Refining a minibinder against a Mesorhizobium DUF306 protein

The target, a DUF306 domain-containing protein from Mesorhizobium: MFSILLVQAGSKNAEEASGVSLAGTEWRVLELDGKSADTNVTSTLVFDADGAVSGNGGCNAFRGDVDIEGTTMKFGRLASTMMACEDAKSVQEAVFHAALSQTAAYSVQDGNLMLVDAAGKTVARLGAV

The starting design, a 92-residue minibinder: QKIMELRATVEFKNGETTTLDIIFEKKGDEFYVYMQMDGFTYEEEQEVYNKLYNVAKASFDNSSDEEFAEIVSDIFKELFEDIESISFELLA

Co-folded model of the target and the binder:
């Protein structure tokens, strides 16, 4: 019966604390615009401390800032490396960065991070790493 | 692990200006140059990246912040003749 406290602490209030609870977490892209990510291309997003983000678009590493207030989420302009890669990586990278730039809100559902645009459309689904 | 962030303000001969950020990061044996360059073509960004990566990787552990600012300035002046001035601000 004693584990109930831990479940209670982690449950229904996650939305407002989600930005705080996202710090130190790493996510891997599973879907972009409702289409499965290429299984041979790894795209990642890491939430660092104090509104910093980093990751890999599929080819190039990136970093920058994110503004999270409640369920709203807005990425700033991201800086990246500029390596040339095969087409599959470059295409997924472009779609992923487009999804990040369109993001206006987020939710976490069953270990998945859902990025949502201003119209309420899910633009990316990521799994916890 | 070492990170340095430079912000450049570039003034072109036609009087336009832009601001760009360059981040140098060393994680163990891996070296990264992250760039955010408005006002340049994709090919121009790649040319700067390739030149800067090679030069900065060789010097990162043994160069001062001022030396890195000079490296960035010299690369831009070498690659682009339409630059009137560049100033740098160390952010981190």
């Amino acid at each position: 019966m004693f584990s109930i406290l831990l479940v209670q602490a982690g449950s229904k209030n996650a939305e407002e604390a989600s930005g705080v609870s996202l710090a130190g977490t790493e996510w891997r892209v599973l879907e972009l615009d409702g289409k499965s990510a290429d299984t041979n291309v790894t795209s990642t997003l890491v939430f660092d401390a104090d509104g910093a983000v980093s990751g890999n678009g599929g080819c190039n590493a990136f970093r920058g800032d994110v503004d999270i207030e409640g369920t709203t989420m807005k990425f700033g302009r991201l800086a990246s490396t500029m390596m040339a890669c095969e087409d599959a990586k470059s295409v997924q990278e472009a779609v992923f960065h487009a999804a990040l730039s369109q993001t206006a809100a987020y939710s976490v559902q069953d270990g998945n991070l859902m990025l949502v645009d201003a119209a309420g459309k899910t633009v990316a689904r990521l799994g916890a790493v | 692990q070492k990170i340095m962030e430079l912000r450049a303000t570039v003034e072109f001969k036609n009087g336009e200006t832009t601001t760009l950020d360059i981040i140098f990061e060393k994680k163990g044996d891996e070296f990264y140059v992250y760039m955010q360059m408005d006002g340049f073509t994709y090919e121009e960004e790649q040319e700067v990246y390739n030149k800067l990566y090679n030069v900065a990787k060789a010097s990162f552990d043994n160069s001062s912040d001022e030396e890195f600012a000079e490296i960035v300035s010299d690369i831009f002046k070498e690659l682009f003749e339409d630059i009137e001035s560049i100033s740098f601000e160390l952010l981190a």

The site on the target comprised a strand bearing Ala61, Phe62 and Arg63, and a loop running from Arg77 to Ala84. The binder's third strand lay along that loop, with the backbone of its Met35 hydrogen-bonded to that of target Ser80. Binder Glu25 and Asp38 formed salt bridges with target Arg63 and Arg77, respectively, while the binder's first helix gathered around target Met82.

Structures and outcomes alike were computed, so every change in binding here is a prediction, not a measurement. Each round's substitutions were made in the binder and judged against the working design, the best up to that point.

Round 1. Y34L, M35F and Q36E, all in the third strand, were computed to be strongly unfavorable. Tyr34 had spanned both segments of the target site, Met35 had paired with Ser80, and Gln36 had rested against Arg77 and Ala79. The variant could not be placed reliably, so the damage could not be traced to one substitution.

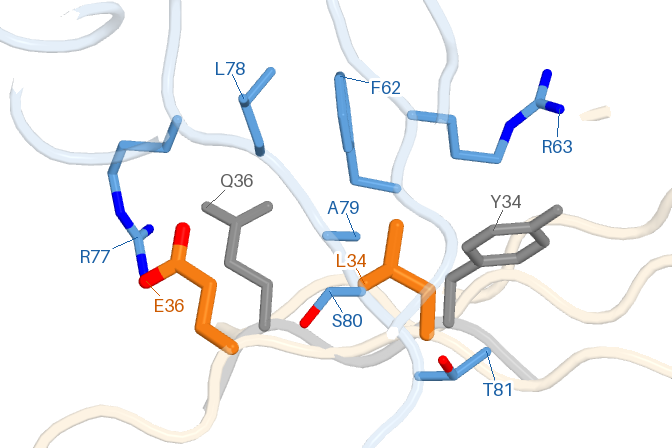
Y34L and Q36E overlaid on the earlier pose near target Phe62, Arg63 and Arg77 to Thr81, with old side chains gray, new ones orange and target residues blue. In every panel, a dashed line is a polar contact in that particular model; the description keeps to bonds found in a majority of the models.

Round 2. Q46R, in the first helix, left the score essentially level and was not kept. Arginine still touched target Met82 but lacked glutamine's hydrogen bond to its backbone. Small gains elsewhere, including a hydrogen bond from binder Gln36 to target Arg77, may have compensated.

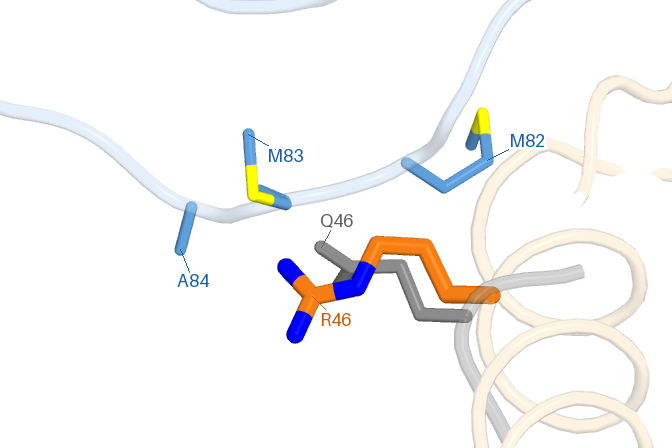
Q46R beside target Met82, Met83 and Ala84.

Round 3. T19I in the second strand, with Y32Q and Q36N in the third, was expected to help, and all three were carried forward. The shorter Asn36 hydrogen-bonded to target Arg77 through both backbone and side chain, and also to the backbone of target Leu78. Arg77 gained a hydrogen bond from the backbone of binder Ile19 and a salt bridge with binder Asp21, although binder Arg7 now sat close by. This polar network plausibly outweighed the loss of Tyr32's packing on target Ala61.

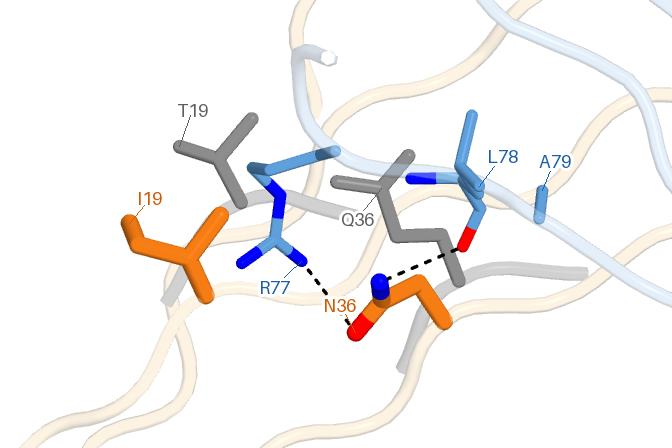
Q36N and T19I with target Arg77, Leu78 and Ala79.

Round 4. D21F, Y34N and E45L proved far inferior by the score, and no dependable pose emerged. Together they removed the new salt bridge to target Arg77, shrank the broadly packed tyrosine and altered a helix neighbor of target Met82. Any of these could have contributed.

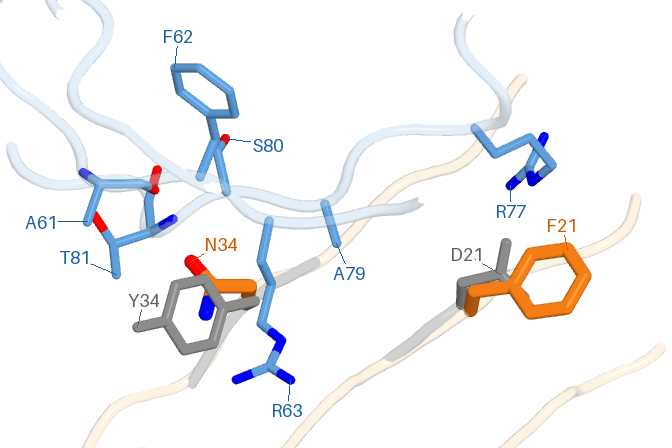
Y34N and D21F overlaid on the earlier pose near target Ala61 to Arg63, Arg77 and Ala79 to Thr81.

Round 5. V33H, N36D and E45F were expected to hurt badly, again without a trustworthy pose. Val33 had only brushed the target, and Glu45 had leaned on its Met82. An aspartate at 36 might seem to suit target Arg77, but it lacks the amide that could donate a hydrogen bond to the Leu78 backbone, one possible cost.

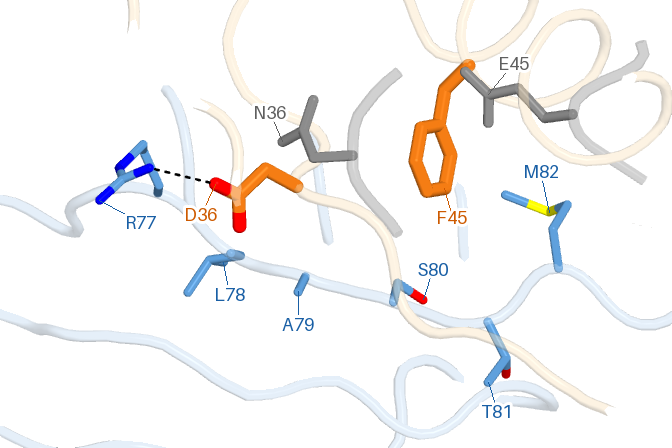
N36D and E45F with the target loop from Arg77 to Met82.

Round 6. M35V alone was computed to be favorable and joined the working design. Valine preserved the backbone pairing with target Ser80 and added packing on Met82, whose backbone regained its hydrogen bond from binder Gln46. Binder Asn36 and Tyr49 gave up some packing. The compact, branched side chain probably suited both the strand and the space beside Met82.

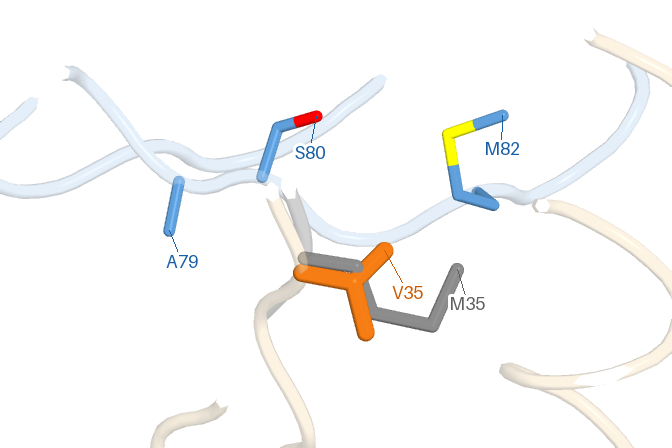
M35V next to target Ala79, Ser80 and Met82.

Round 7. The combination of Y34W, D38A and Y42F scored far below the working design. Tryptophan retained most of the tyrosine's partners but missed target Ala61, and Phe42 still lay against target Met82. Alanine erased the salt bridge between the binder's loop and target Arg77, a likely part of the penalty.

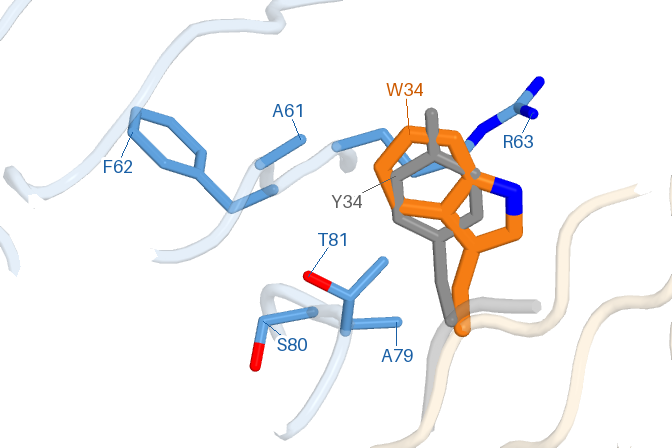
Y34W facing target Ala61 to Arg63 and Ala79 to Thr81.

Round 8. Pairing Y34L with V35M was computed to be highly unfavorable. Leucine fell short of target Ala61 and Thr81, suggesting that it covered too little surface. Restoring methionine also surrendered valine's contact with target Met82, so the leucine could not take all the blame.

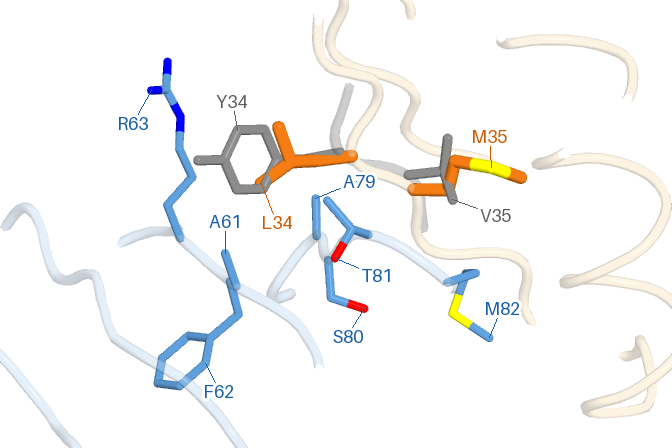
Y34L and V35M with target Ala61 to Arg63 and Ala79 to Met82.

Round 9. K77L, in the binder's second helix, made no appreciable predicted difference and was set aside. The lysine had no lasting contact with the target, and leucine merely grazed target Met1 and Phe2, outside the main site.

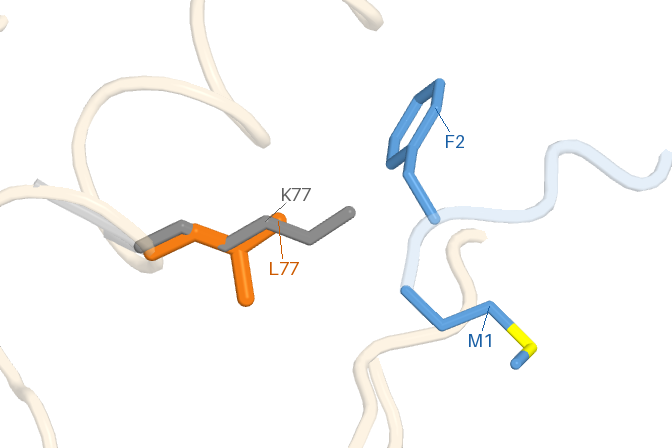
K77L near target Met1 and Phe2, with the old binder overlaid on the new pose.

Round 10. With I23D, Y34S and E45Q, the design was far inferior by the score, and its placement became uncertain. Ile23 and Tyr34 had both packed against target Arg63, while Glu45 had touched Met82. Small polar residues at 23 and 34 presumably offered that arginine's long side chain little to rest on.

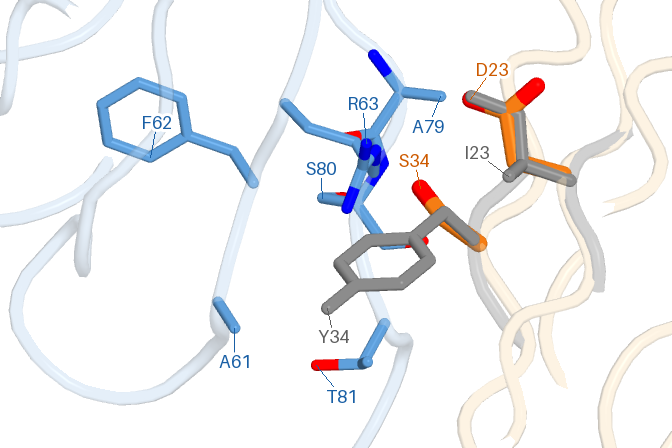
Y34S and I23D overlaid on the earlier pose near target Ala61 to Arg63 and Ala79 to Thr81.

Round 11. V33I, Y34L and V35M together were expected to hurt severely. As in round 8, position 34 lost target Ala61 and Thr81, and position 35 lost Met82. Ile33 skimmed the target loop just as valine had, offering no evident compensation.

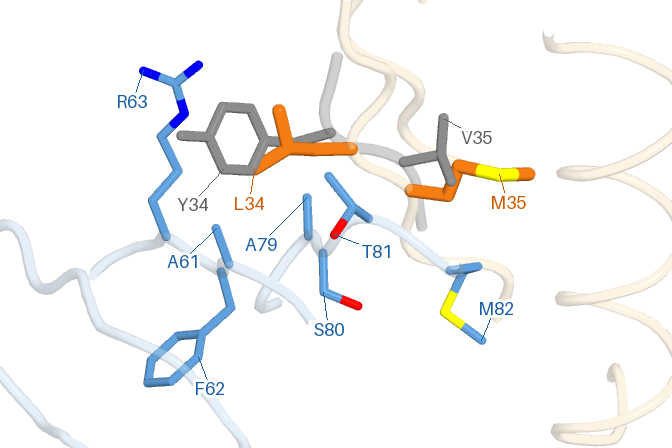
Y34L and V35M against target Ala61 to Arg63 and Ala79 to Met82.

Round 12. Y42E was computed to be roughly neutral and was not adopted. Glutamate scarcely reached target Met82, where the tyrosine had packed. With several other binder residues around that methionine, this ring was apparently dispensable.

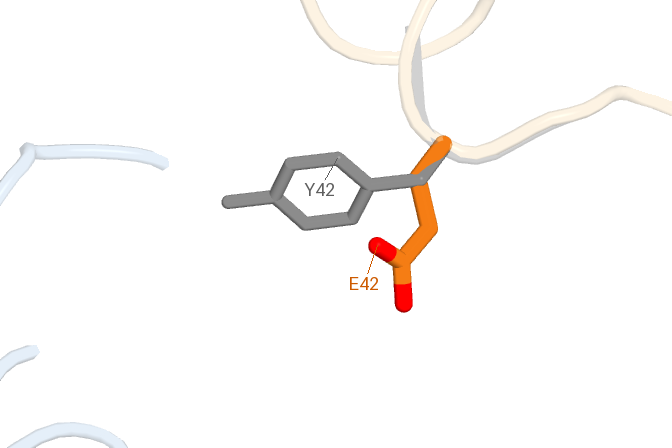
Y42E, with the old binder overlaid on the new pose and no target residue near enough to draw.

Round 13. E45Q and V55K, both in the first helix, made the design superior by the score and were retained. Gln45 packed on target Met82 as glutamate had, and position 55 stayed clear of the target. The contacts did not explain the gain, though a neutral amide may sit more comfortably beside methionine.

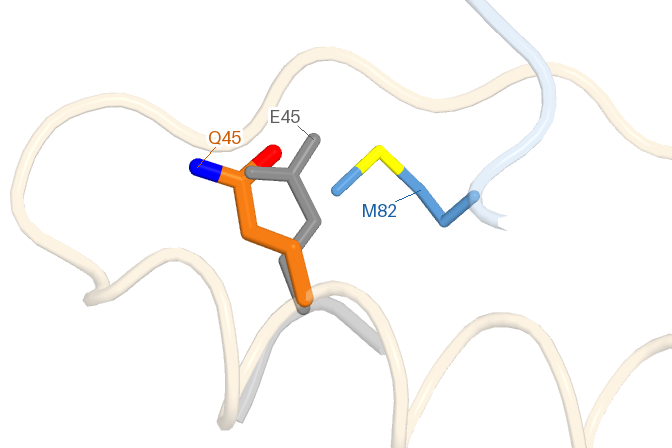
E45Q alongside target Met82.

Round 14. R7S, I19F and V35I were computed to be unfavorable. Serine removed a like charge near target Arg77, and Ile35 maintained valine's contacts. Phe19, however, lost the backbone hydrogen bond and most of the packing that Ile19 had made with Arg77, the most visible candidate for the decline.

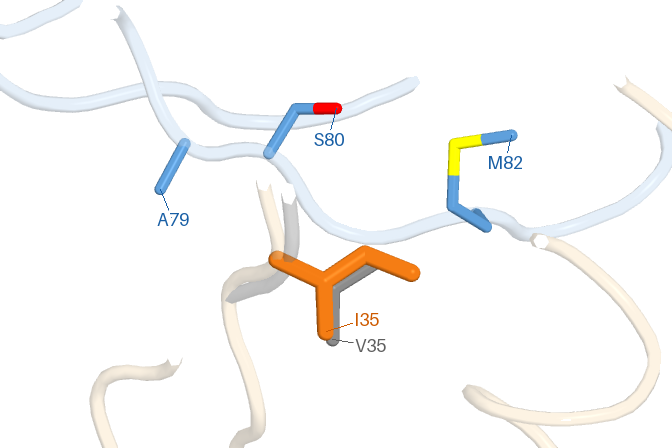
V35I with target Ala79, Ser80 and Met82.

Round 15. A8G in the first strand and S87E in a loop were expected neither to help nor to hurt, and were dropped. Neither position engaged the target, and extra packing by binder Asp21 and Ile23 brought no clear benefit.

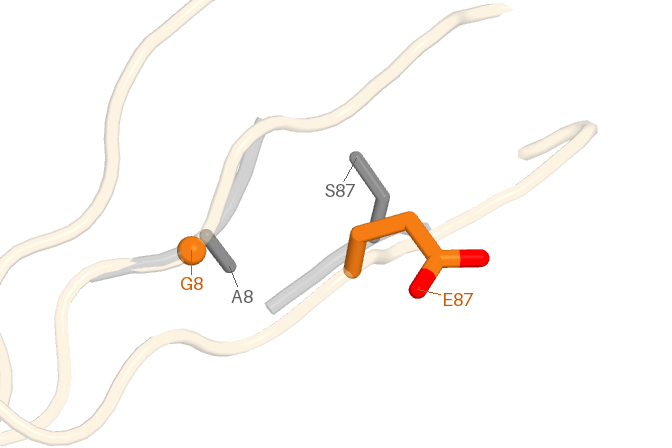
S87E and A8G, with no target residue close enough to show.

Round 16. I19Q, Y34W and Q46L came out inferior by the score. Trp34 reached all the tyrosine's partners this time, but Gln19 stopped packing on target Arg77, and Leu46 traded the hydrogen bond to target Met82 for contact with Ala84. Binder Ile23, Val35 and Asn36 also shed interactions, hinting at a looser fit overall.

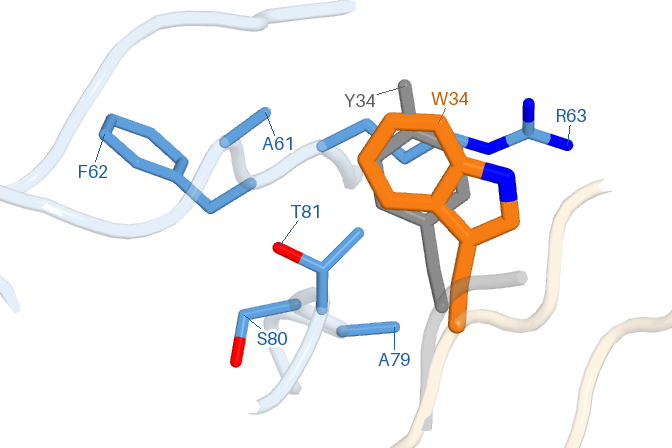
Y34W over target Ala61 to Arg63 and Ala79 to Thr81.

Round 17. Y34T, Y42N and Q46Y were expected to hurt greatly and yielded no credible pose. They replaced the central ring with a small side chain and changed two neighbors of target Met82. Since positions 42 and 46 had each tolerated a different single substitution, position 34 was the likelier culprit.

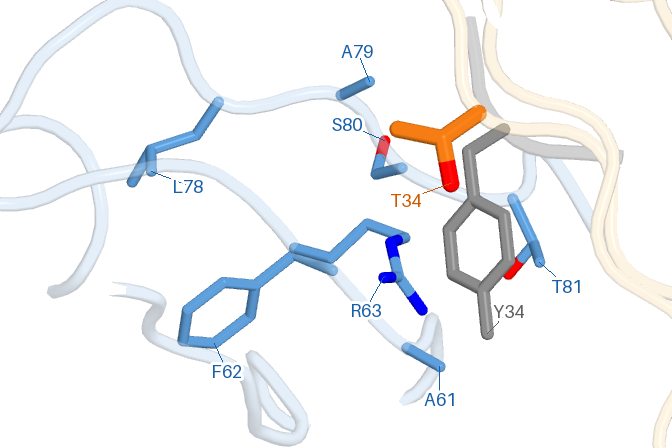
Y34T overlaid on the earlier pose near target Ala61 to Arg63 and Leu78 to Thr81.

Round 18. L20V in the second strand, with Y49W and Y53Q in the first helix, was computed to be favorable, and the set was kept. Trp49 met target Thr81, Met82 and Met83 as tyrosine had, perhaps covering them more fully with its larger ring. Val20 remained marginal and Gln53 made no steady contact. Binder Asp21 and Ile23 added packing, while binder Glu5 approached the like-charged target Asp65. No substitution could be credited individually.

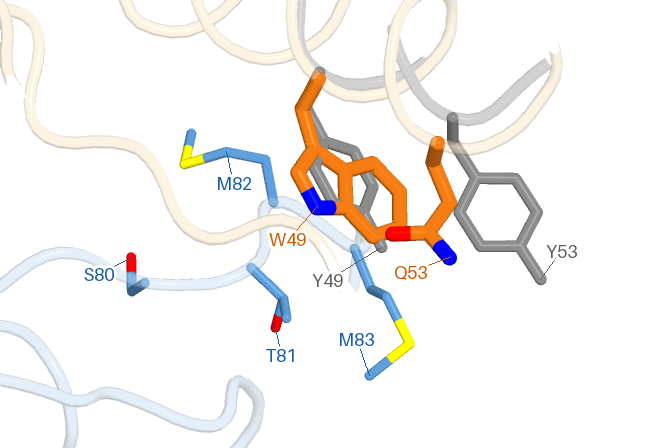
Y49W and Y53Q near target Ser80 to Met83.

That variant was the best overall, with a confidently modelled interface and a score far superior to the start's. It carried T19I, L20V, Y32Q, M35V, Q36N, E45Q, Y49W, Y53Q and V55K.

Its sequence: QKIMELRATVEFKNGETTIVDIIFEKKGDEFQVYVNMDGFTYEEQQEVWNKLQNKAKASFDNSSDEEFAEIVSDIFKELFEDIESISFELLA

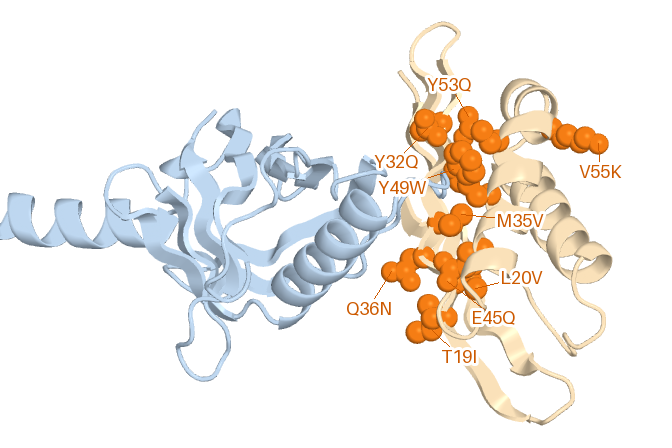
The final complex, with the target pale blue, the binder pale orange and side chains that differ from the start as orange spheres.

For this target, the predictions favored a binder strand paired with target Ser80, carrying tyrosine at 34 to span both segments of the site and valine at 35 to reach Met82. Around target Arg77, they favored Asn36 for hydrogen bonds, Ile19 for packing and acidic residues at 21 and 38. Binder Ile23 and Glu25 gave target Arg63 a nonpolar surface and an opposite charge. Near target Met82 and Met83, the preferred helix offered glutamines at 45 and 46 and a large aromatic at 49, with some latitude at 42 and 46.

The predictions argued against returning to methionine at 35, stripping partners from target Arg77 and, above all, shrinking Tyr34. Every variant that replaced that tyrosine fared worse, even with tryptophan, although each also carried other substitutions.